A leucine on a strand, flanked by a basic helix and a partly hydrophobic loop, lies at the center of the site studied here on the archaeal ubiquinone/menaquinone biosynthesis C-methyltransferase UbiE. The binder is a 63-residue miniprotein. All structures and outcomes below are predictions, and none rests on a binding measurement.

Target sequence: MSLYNWPEYYDIAFSRDLTSDLNFFISCFKKYGPVKKVLEPACGTGVWLIELAKRGYYVVGYDINHHMVKYAKRRIIEEGLEAEVLLGDMRYMKFKEKFDAAIIPINSLGYCLSDDDILNHFQSMAFSLNGIYIVEISCACEDIRKEKKPDEFWISKRGNIIVECLWRPYSYDFNKRLKYIEFKMKVKEGEKCLLYFEEEHKLRLWIYEEFKDLVERGGFQIAEIYDQNYNPVSKEEKITGELGSLYYILTKKGY

Starting binder sequence: MRRRRRRKRPPTPEELEEAEEDFIERVEDIIEYASKSKDVDREELARMFQDAYENFLEDVFGV

Computed backbone of the complex, before any changes:
């Protein structure tokens, strides 16, 4: 996917204030702590690693994309931070060392498409973690035949660079639990087009009970669920996409 | 290897240096991965090195 081959433009396109989410993650770390060493699968440009490192955590991230790893390593050096960024595939990566907590925000886990890949991911994480795993995903609507998300178009700017993006969910394969996204990016400097591409992203279409089953078979349990305002969501409530994106606080089973 | 034929001019010295530097970094990343990973799948590791090599050839000889 070309988007992830352009980490500088990715950072411009997806830049946002992380403060509220960061404070929420840290509050979870304190509740289930102590936490010193934090792991982030599919870390991308490392924005979470950087913010956690500034606050005194020992942070390790990994990403399958060489461009992301290179960019994140460079940023860590430039900011004078102590963090590690590694090449790794979240479906299989198991660490020799153990971590006190992990996070995977913004539905990055959705790039694990098959049940087997998701199960392998959770089993690998359960091996590598002593503590909690915070997972952010959005489930499908209660009636999956009505699953429809609006097209998103946005423009981001940094200095004289302008990045224009389209994110369009256009097709679903309910049998395979997949959604298909048309993504377009245009990068401009003044009137000069620096980059243009169109591509398809495939993402997992999450059904809560299936997600829960994979979590449990993977060696975790769902301890708590929070909404985007960081309010608790009852585990007895029907968990569907109408609730929006949710944070799942996972704890290990039987340790 | 991809079935590509050369469609571009030869790389400039700068472009070649960038391609070499990128290749070295990818190899170093793979070695670091292997050093940190609990279980290294030999087939996966071989594919990672092959991908790095193929990317280098693509950078040098074009699309």
């Amino acid at each position: 996917m070309s988007l992830y081959n352009w980490p500088e433009y990715y950072d411009i396109a997806f830049s946002r204030d992380l403060t509220s989410d960061l404070n929420f993650f840290i509050s979870c770390f304190k509740k289930y702590g102590p936490v010193k060493k934090v792991l982030e699968p599919a870390c991308g440009t490392g924005v979470w690693l950087i913010e956690l490192a500034k606050r005194g955590y020992y942070v390790v991230g990994y990403d399958i994309n060489h461009h992301m790893v290179k960019y994140a390593k460079r940023r860590i050096i430039e900011e004078g931070l102590e963090a590690e960024v590694l090449l790794g595939d979240m479906r299989y990566m198991k660490f020799k060392e153990k971590f006190d907590a992990a996070i995977i925000p913004i539905n990055s886990l959705g790039y694990c498409l098959s049940d087997d890949d998701i199960l392998n991911h959770f089993q690998s994480m359960a091996f590598s973690l002593n503590g909690i795993y915070i997972v952010e995903i959005s489930c499908a609507c209660e009636d999956i035949r009505k699953e429809k998300k609006p097209d998103e178009f946005w423009i981001s700017k940094r200095g004289n660079i302008i990045v224009e993006c389209l994110w369009r969910p256009y097709s679903y394969d309910f049998n395979k639990r997949l959604k298909y996204i048309e993504f377009k990016m245009k990068v401009k400097e003044g009137e000069k087009c620096l980059l243009y591409f169109e591509e398809e992203h495939k993402l997992r279409l999450w059904i809560y009970e299936e997600f829960k089953d994979l979590v449990e078979r993977g060696g975790f349990q769902i301890a708590e669920i929070y909404d985007q305002n960081y309010n608790p969501v009852s585990k007895e409530e029907k968990i569907t996409g109408e609730l929006g994106s949710l944070y799942y606080i996972l704890t290990k089973k039987g340790y | 290897m991809r079935r590509r034929r050369r469609r571009k001019r030869p790389p400039t010295p700068e472009e070649l240096e960038e391609a070499e530097e990128d290749f070295i970094e990818r190899v170093e990343d793979i070695i670091e991965y292997a050093s940190k990973s609990k279980d290294v799948d030999r087939e996966e590791l071989a594919r990672m090195f092959q991908d790095a090599y193929e990317n280098f050839l693509e950078d040098v000889f074009g699309v």

The central leucine, target Leu87, initially meets Asp29 and Tyr33 of the binder's first helix and Met48 of its second. The first helix also runs past target His66, Lys70 and Lys73, while the binder's connecting loop lies against target Met93 and Lys94. Each design carries substitutions in the binder and is compared with the parent sequence, the best one so far.

Arg26His is favored by the calculation. The arginine lies against target His66 and hydrogen-bonds to target His67, and the histidine keeps only the His66 contact. Meanwhile, binder Asp22 gains a backbone hydrogen bond to target His66 and a salt bridge with target Lys70. A shorter, largely neutral side chain may let the binder settle closer to this basic helix. His26 is carried forward.

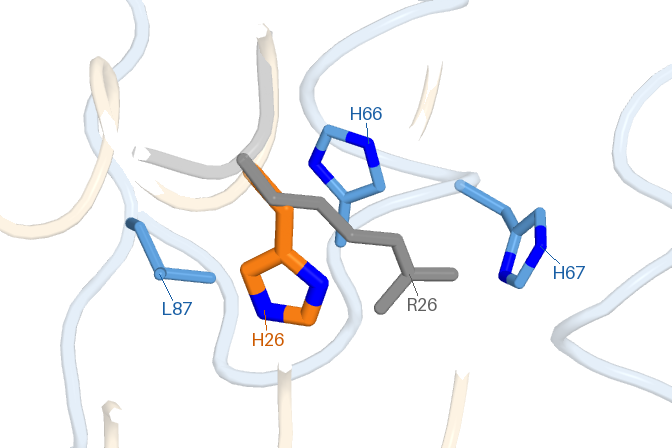
Arg26His near target His66, His67 and Leu87, with the old side chain in gray, the new one in orange and target residues in blue. Here and below, any dashes link polar atoms that lie close in one sampled model; the discussion ignores those that don't recur across predictions.

Asp29Met is expected to give a stronger binder. The aspartate hydrogen-bonds to target His66, pairs with target Lys73 and touches target Leu87. Methionine gives up the polar interactions and nestles among target His66, Val69, Lys70 and Leu87. Binder His26 gains a hydrogen bond to target His66 as binder Asp22 loses its backbone bond there. Covering this largely nonpolar patch appears to be worth more than the salt bridge, and Met29 joins the parent sequence.

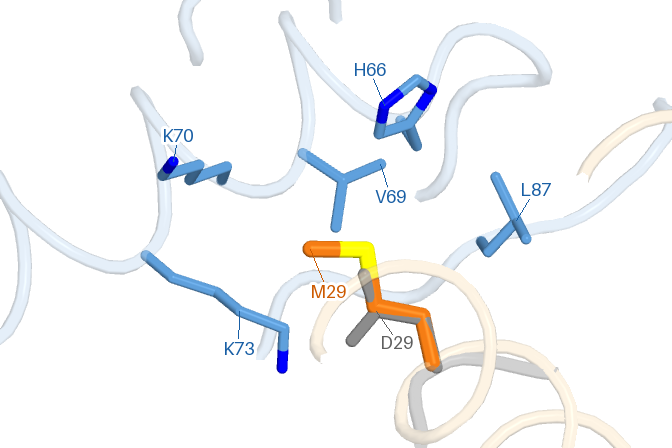
Asp29Met among target His66, Val69, Lys70, Lys73 and Leu87.

Arg6Lys + Ser37Ile is inferior by the score. Neither residue at position 6 makes lasting contact with the target. At position 37, serine touches target Met93, whereas isoleucine also reaches target Lys94 and Phe95. These contacts do not explain the decline, and the parent sequence is retained.

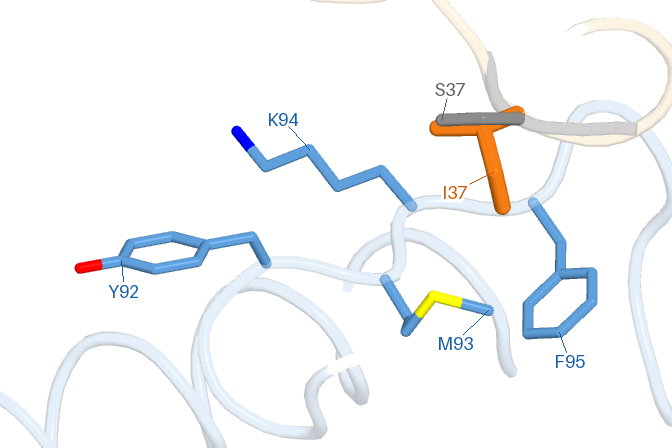
Ser37Ile beside target Tyr92, Met93, Lys94 and Phe95.

Met29Arg is strongly disfavored by the calculation. The methionine's contacts with target His66, Val69, Lys70 and Leu87 give way to a complex that cannot be modeled reliably. A positive charge probably suits neither the nonpolar patch nor the nearby target Lys70 and Lys73. Met29 stays.

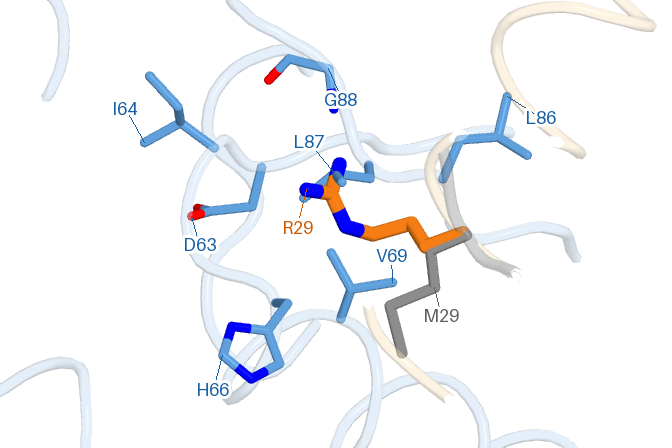
Met29Arg, overlaid on the parent's pose, near target His66, Val69, Leu86 and Leu87.

Ser35Asp + Ser37Ile + Lys38Ala is expected to help. Asp35 preserves the serine's backbone hydrogen bond to target Lys96, and Ile37 again extends along target Met93, Lys94 and Phe95. Ala38 keeps the main-chain hydrogen bond with target Lys94 and the contact with target Phe127, but leans against target Lys96 instead of Lys94. Adding an acid and removing a base plausibly suits a loop bearing these lysines, although no single substitution can be credited. All three are carried forward.

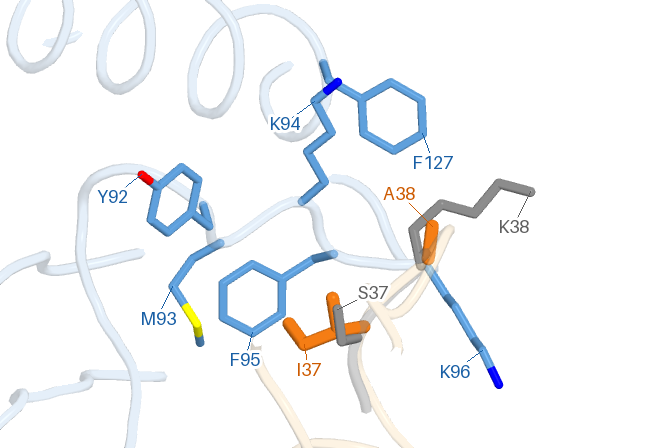
Lys38Ala and Ser37Ile against target Met93, Lys94, Phe95, Lys96 and Phe127.

Met29Tyr + Glu32Leu + Glu44Tyr is expected to give a much weaker binder. Tyr29 meets the same target residues as the methionine, but Leu32 loses the glutamate's salt bridge with target Lys73 and its contact with target Leu86. Tyr44 remains against target Tyr92 and removes a negative charge near target Asp89. The binder shifts: its Asp22 leaves target Lys70 for a hydrogen bond with target His67, and its Tyr33 leaves target Met93 for one with target Lys73. The lost salt bridges or the bulk of Tyr29 could be responsible, and the design is discarded.

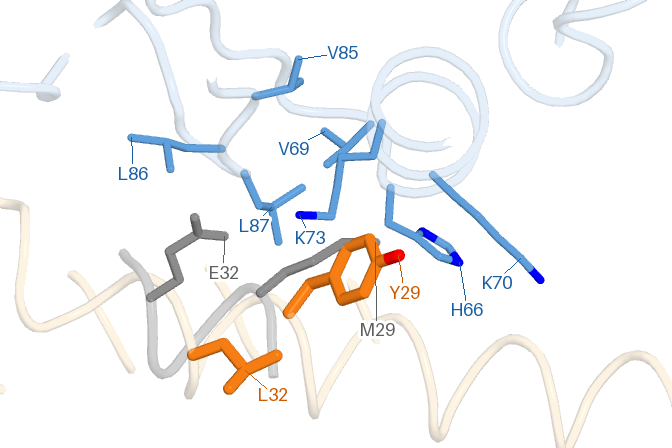
Met29Tyr and Glu32Leu near target His66, Val69, Lys70, Lys73, Leu86 and Leu87.

Asp22Ser + Ala38Asp + Glu44Asp is far inferior by the score. In the parent sequence, Asp22 hydrogen-bonds to target His66 and pairs with target Lys70, and serine does neither. Asp38 retains the alanine's contacts, while the shorter Asp44 only grazes target Tyr92. Binder Asn55 gains a contact with target His66. Losing the Asp22 interactions is a plausible cause, though it is not tested alone. None of the three is kept.

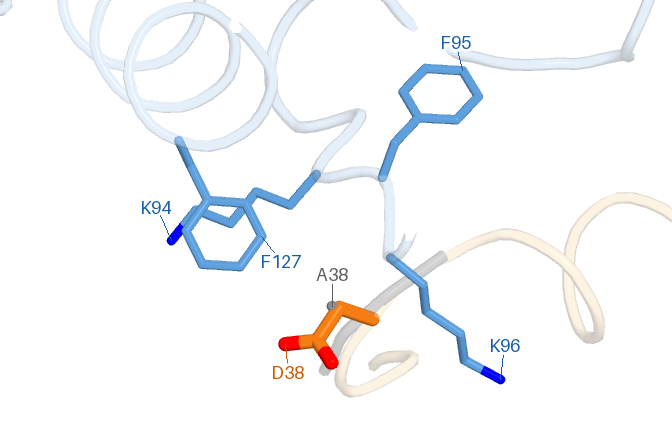
Ala38Asp beside target Lys94, Phe95, Lys96 and Phe127.

Tyr33Val + Asp35Ala + Ile37Arg is expected to hurt badly. In the parent sequence, Tyr33 and Ile37 both rest on target Met93, and Asp35 makes a backbone hydrogen bond to target Lys96. The variant has no dependable placement. It may suffer from reduced cover over target Met93, from a more positive charge near the target's lysines, or from both. The parent sequence stands.

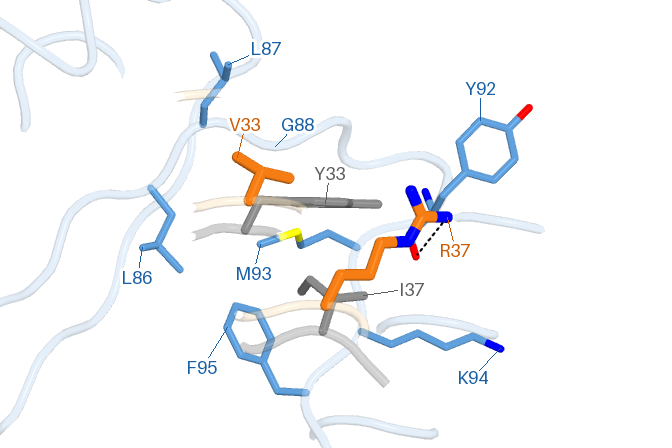
Ile37Arg and Tyr33Val near target Leu87, Tyr92, Met93, Lys94 and Phe95.

The calculation heavily disfavors Met29Lys + Ala38Val + Asn55Ala. Lysine replaces the methionine on the nonpolar patch, valine adds bulk beside target Lys96 and Phe127, and alanine replaces an asparagine that only brushes target His66 and His67. The resulting binding mode is too uncertain for contacts to be assigned. Given the Met29Arg result, a positive charge at position 29 is the leading suspect, but the other substitutions may contribute. All are dropped.

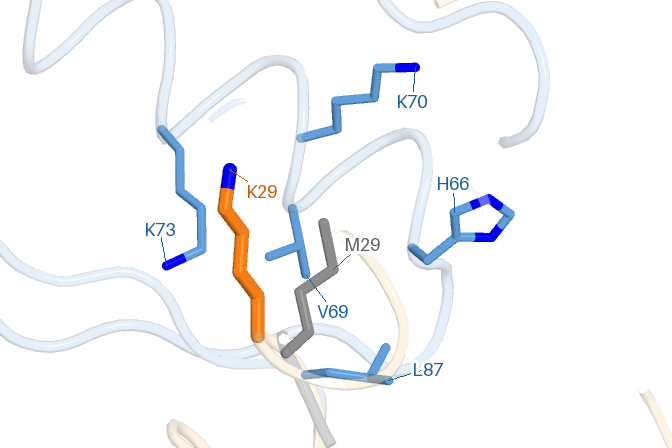
Met29Lys, overlaid on the parent's pose, among target His66, Val69, Lys70, Lys73 and Leu87.

Phe61Tyr leaves the score essentially unchanged. Neither ring, near the end of the binder's second helix, consistently touches the target, so the added hydroxyl presumably has little to act on. Phe61 remains.

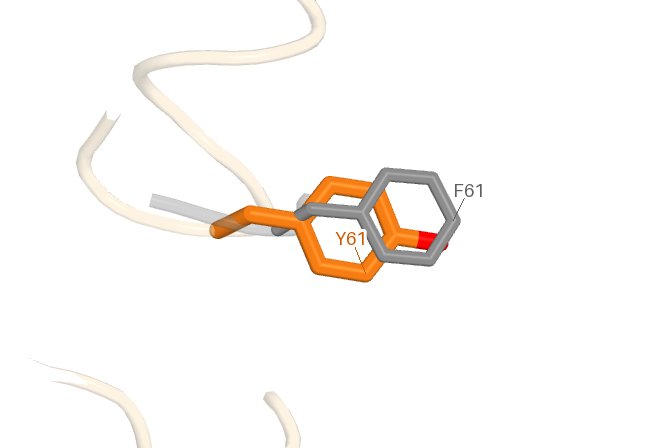
Phe61Tyr, with no target residue close enough to be drawn.

Glu32Trp is expected to give a far weaker binder. The glutamate pairs with target Lys73 and lies against target Leu86, whereas with tryptophan the binder cannot be placed with confidence. This single substitution suggests that the position needs its charge, has little room for a large ring, or both. The earlier design containing Leu32 is consistent with a need for the charge. Glu32 is retained.

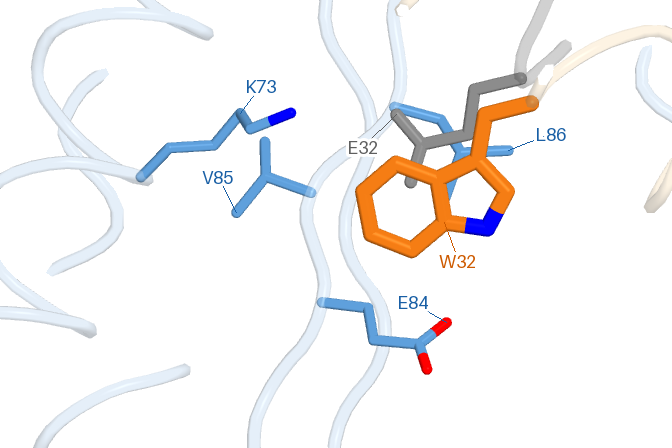
Glu32Trp beside target Lys73, Glu84, Val85 and Leu86.

Ile37Val + Glu44Leu is superior by the score. Valine keeps the isoleucine's contacts with target Met93 and Lys94 but no longer reaches target Phe95. Leu44 lies against target Tyr92, as the glutamate does, without bringing a like charge close to target Asp89. Relief of that repulsion, with a nonpolar side chain against the ring, is a reasonable explanation. Both substitutions enter the parent sequence.

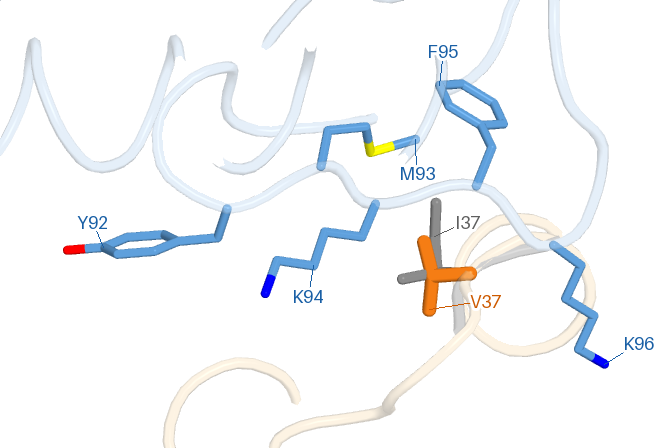
Ile37Val beside target Tyr92, Met93, Lys94, Phe95 and Lys96.

Glu32Leu + Val37Gly + Leu44Glu is expected to hurt considerably. Leu32 still touches target Leu86 but cannot form the salt bridge with target Lys73. Gly37 loses target Met93 and only skims target Lys94 and Lys96, and Glu44 hardly reaches target Tyr92. New contacts from binder Tyr33 to target Gly88 and from binder Ala38 to target Lys94 apparently do not compensate. Any of the three substitutions could contribute, and none is kept.

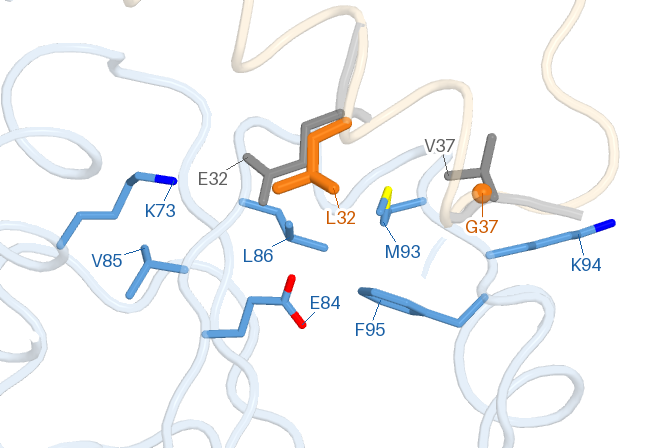
Glu32Leu and Val37Gly near target Lys73, Leu86, Met93, Lys94 and Phe95.

Pro11Ile + Glu20Ile + Val37Ile is about level with the parent sequence by the score. Positions 11 and 20 have no persistent target contact before or after substitution. Ile37 regains target Phe95, with no evident net benefit, and the parent sequence is unchanged.

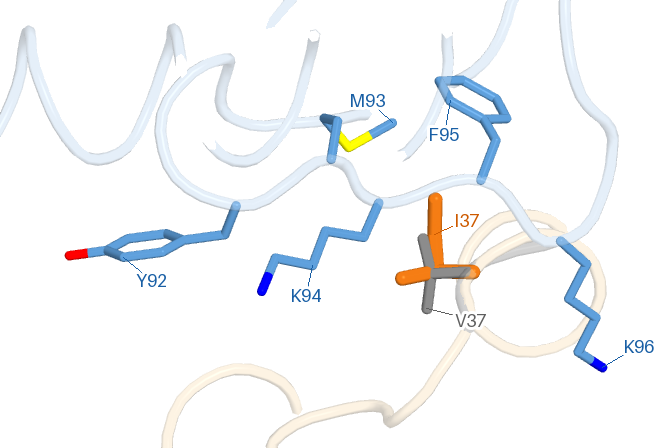
Val37Ile, from the triple substitution, beside target Met93, Lys94 and Phe95.

Val37Ile alone is expected to make little difference. Isoleucine again adds target Phe95 to the valine's contacts with target Met93 and Lys94. Because the two side chains perform alike, the earlier gain from Ile37Val + Glu44Leu most likely comes from Leu44. Val37 stays.

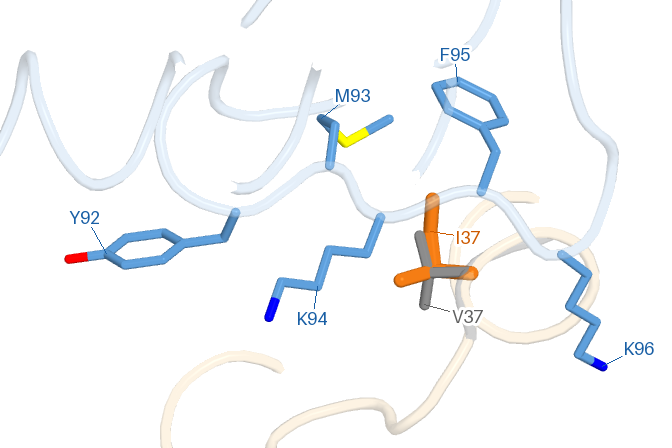
Val37Ile near target Tyr92, Met93, Lys94, Phe95 and Lys96.

Ile30Thr + Asp35Glu + Leu44Ile is sharply disfavored by the calculation. In the parent sequence, Ile30 lightly touches target Leu87, Asp35 makes its backbone bond to target Lys96, and Leu44 rests on target Tyr92. No trustworthy complex emerges for the variant. The old contacts do not explain so large an effect from modest changes, although the polar Thr30 or beta-branched Ile44 might disturb the binder's helices. The design is rejected.

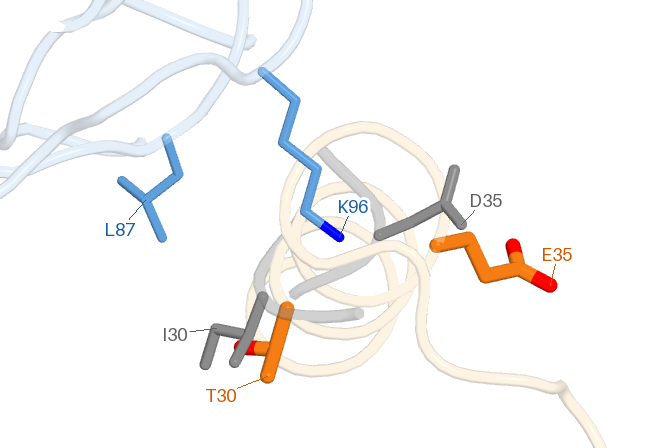
Asp35Glu and Ile30Thr near target Leu87 and Lys96.

The best design overall carries Arg26His + Asp29Met + Ser35Asp + Ser37Val + Lys38Ala + Glu44Leu. It is far superior to the starting binder by the score, and its interface is predicted with confidence.

Final binder sequence: MRRRRRRKRPPTPEELEEAEEDFIEHVEMIIEYADKVADVDRELLARMFQDAYENFLEDVFGV

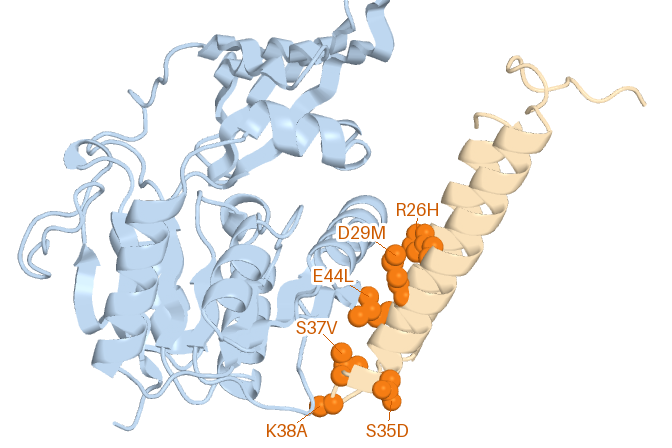
The whole final complex, with the target in pale blue, the binder in pale orange and the side chains that differ from the start as orange spheres.

For this target, the predictions favor nonpolar contacts at the center of the interface and charge pairing around it. The binder's first helix does best with methionine at position 29, covering target Val69 and Leu87, and with histidine rather than arginine at position 26, beside target His66. Binder Asp22 and Glu25 pair with target Lys70, and binder Glu32 with target Lys73. Binder Lys36 pairs with target Glu84 and Met48 touches target Leu87, although neither is varied here.

Along the target's loop, the favored arrangement has binder Tyr33 and a valine or isoleucine at position 37 over target Met93, and binder Leu44 against target Tyr92. Main-chain hydrogen bonds join binder Asp35 and Lys36 to target Lys96, and binder Ala38 to target Lys94. The clearest substitutions to avoid are arginine at position 29 and tryptophan at position 32. On the evidence of combined substitutions, the predictions also argue against removing the acids at positions 22 and 32, placing lysine or tyrosine at 29, placing glycine or arginine at 37, or returning an acid to position 44 near target Asp89.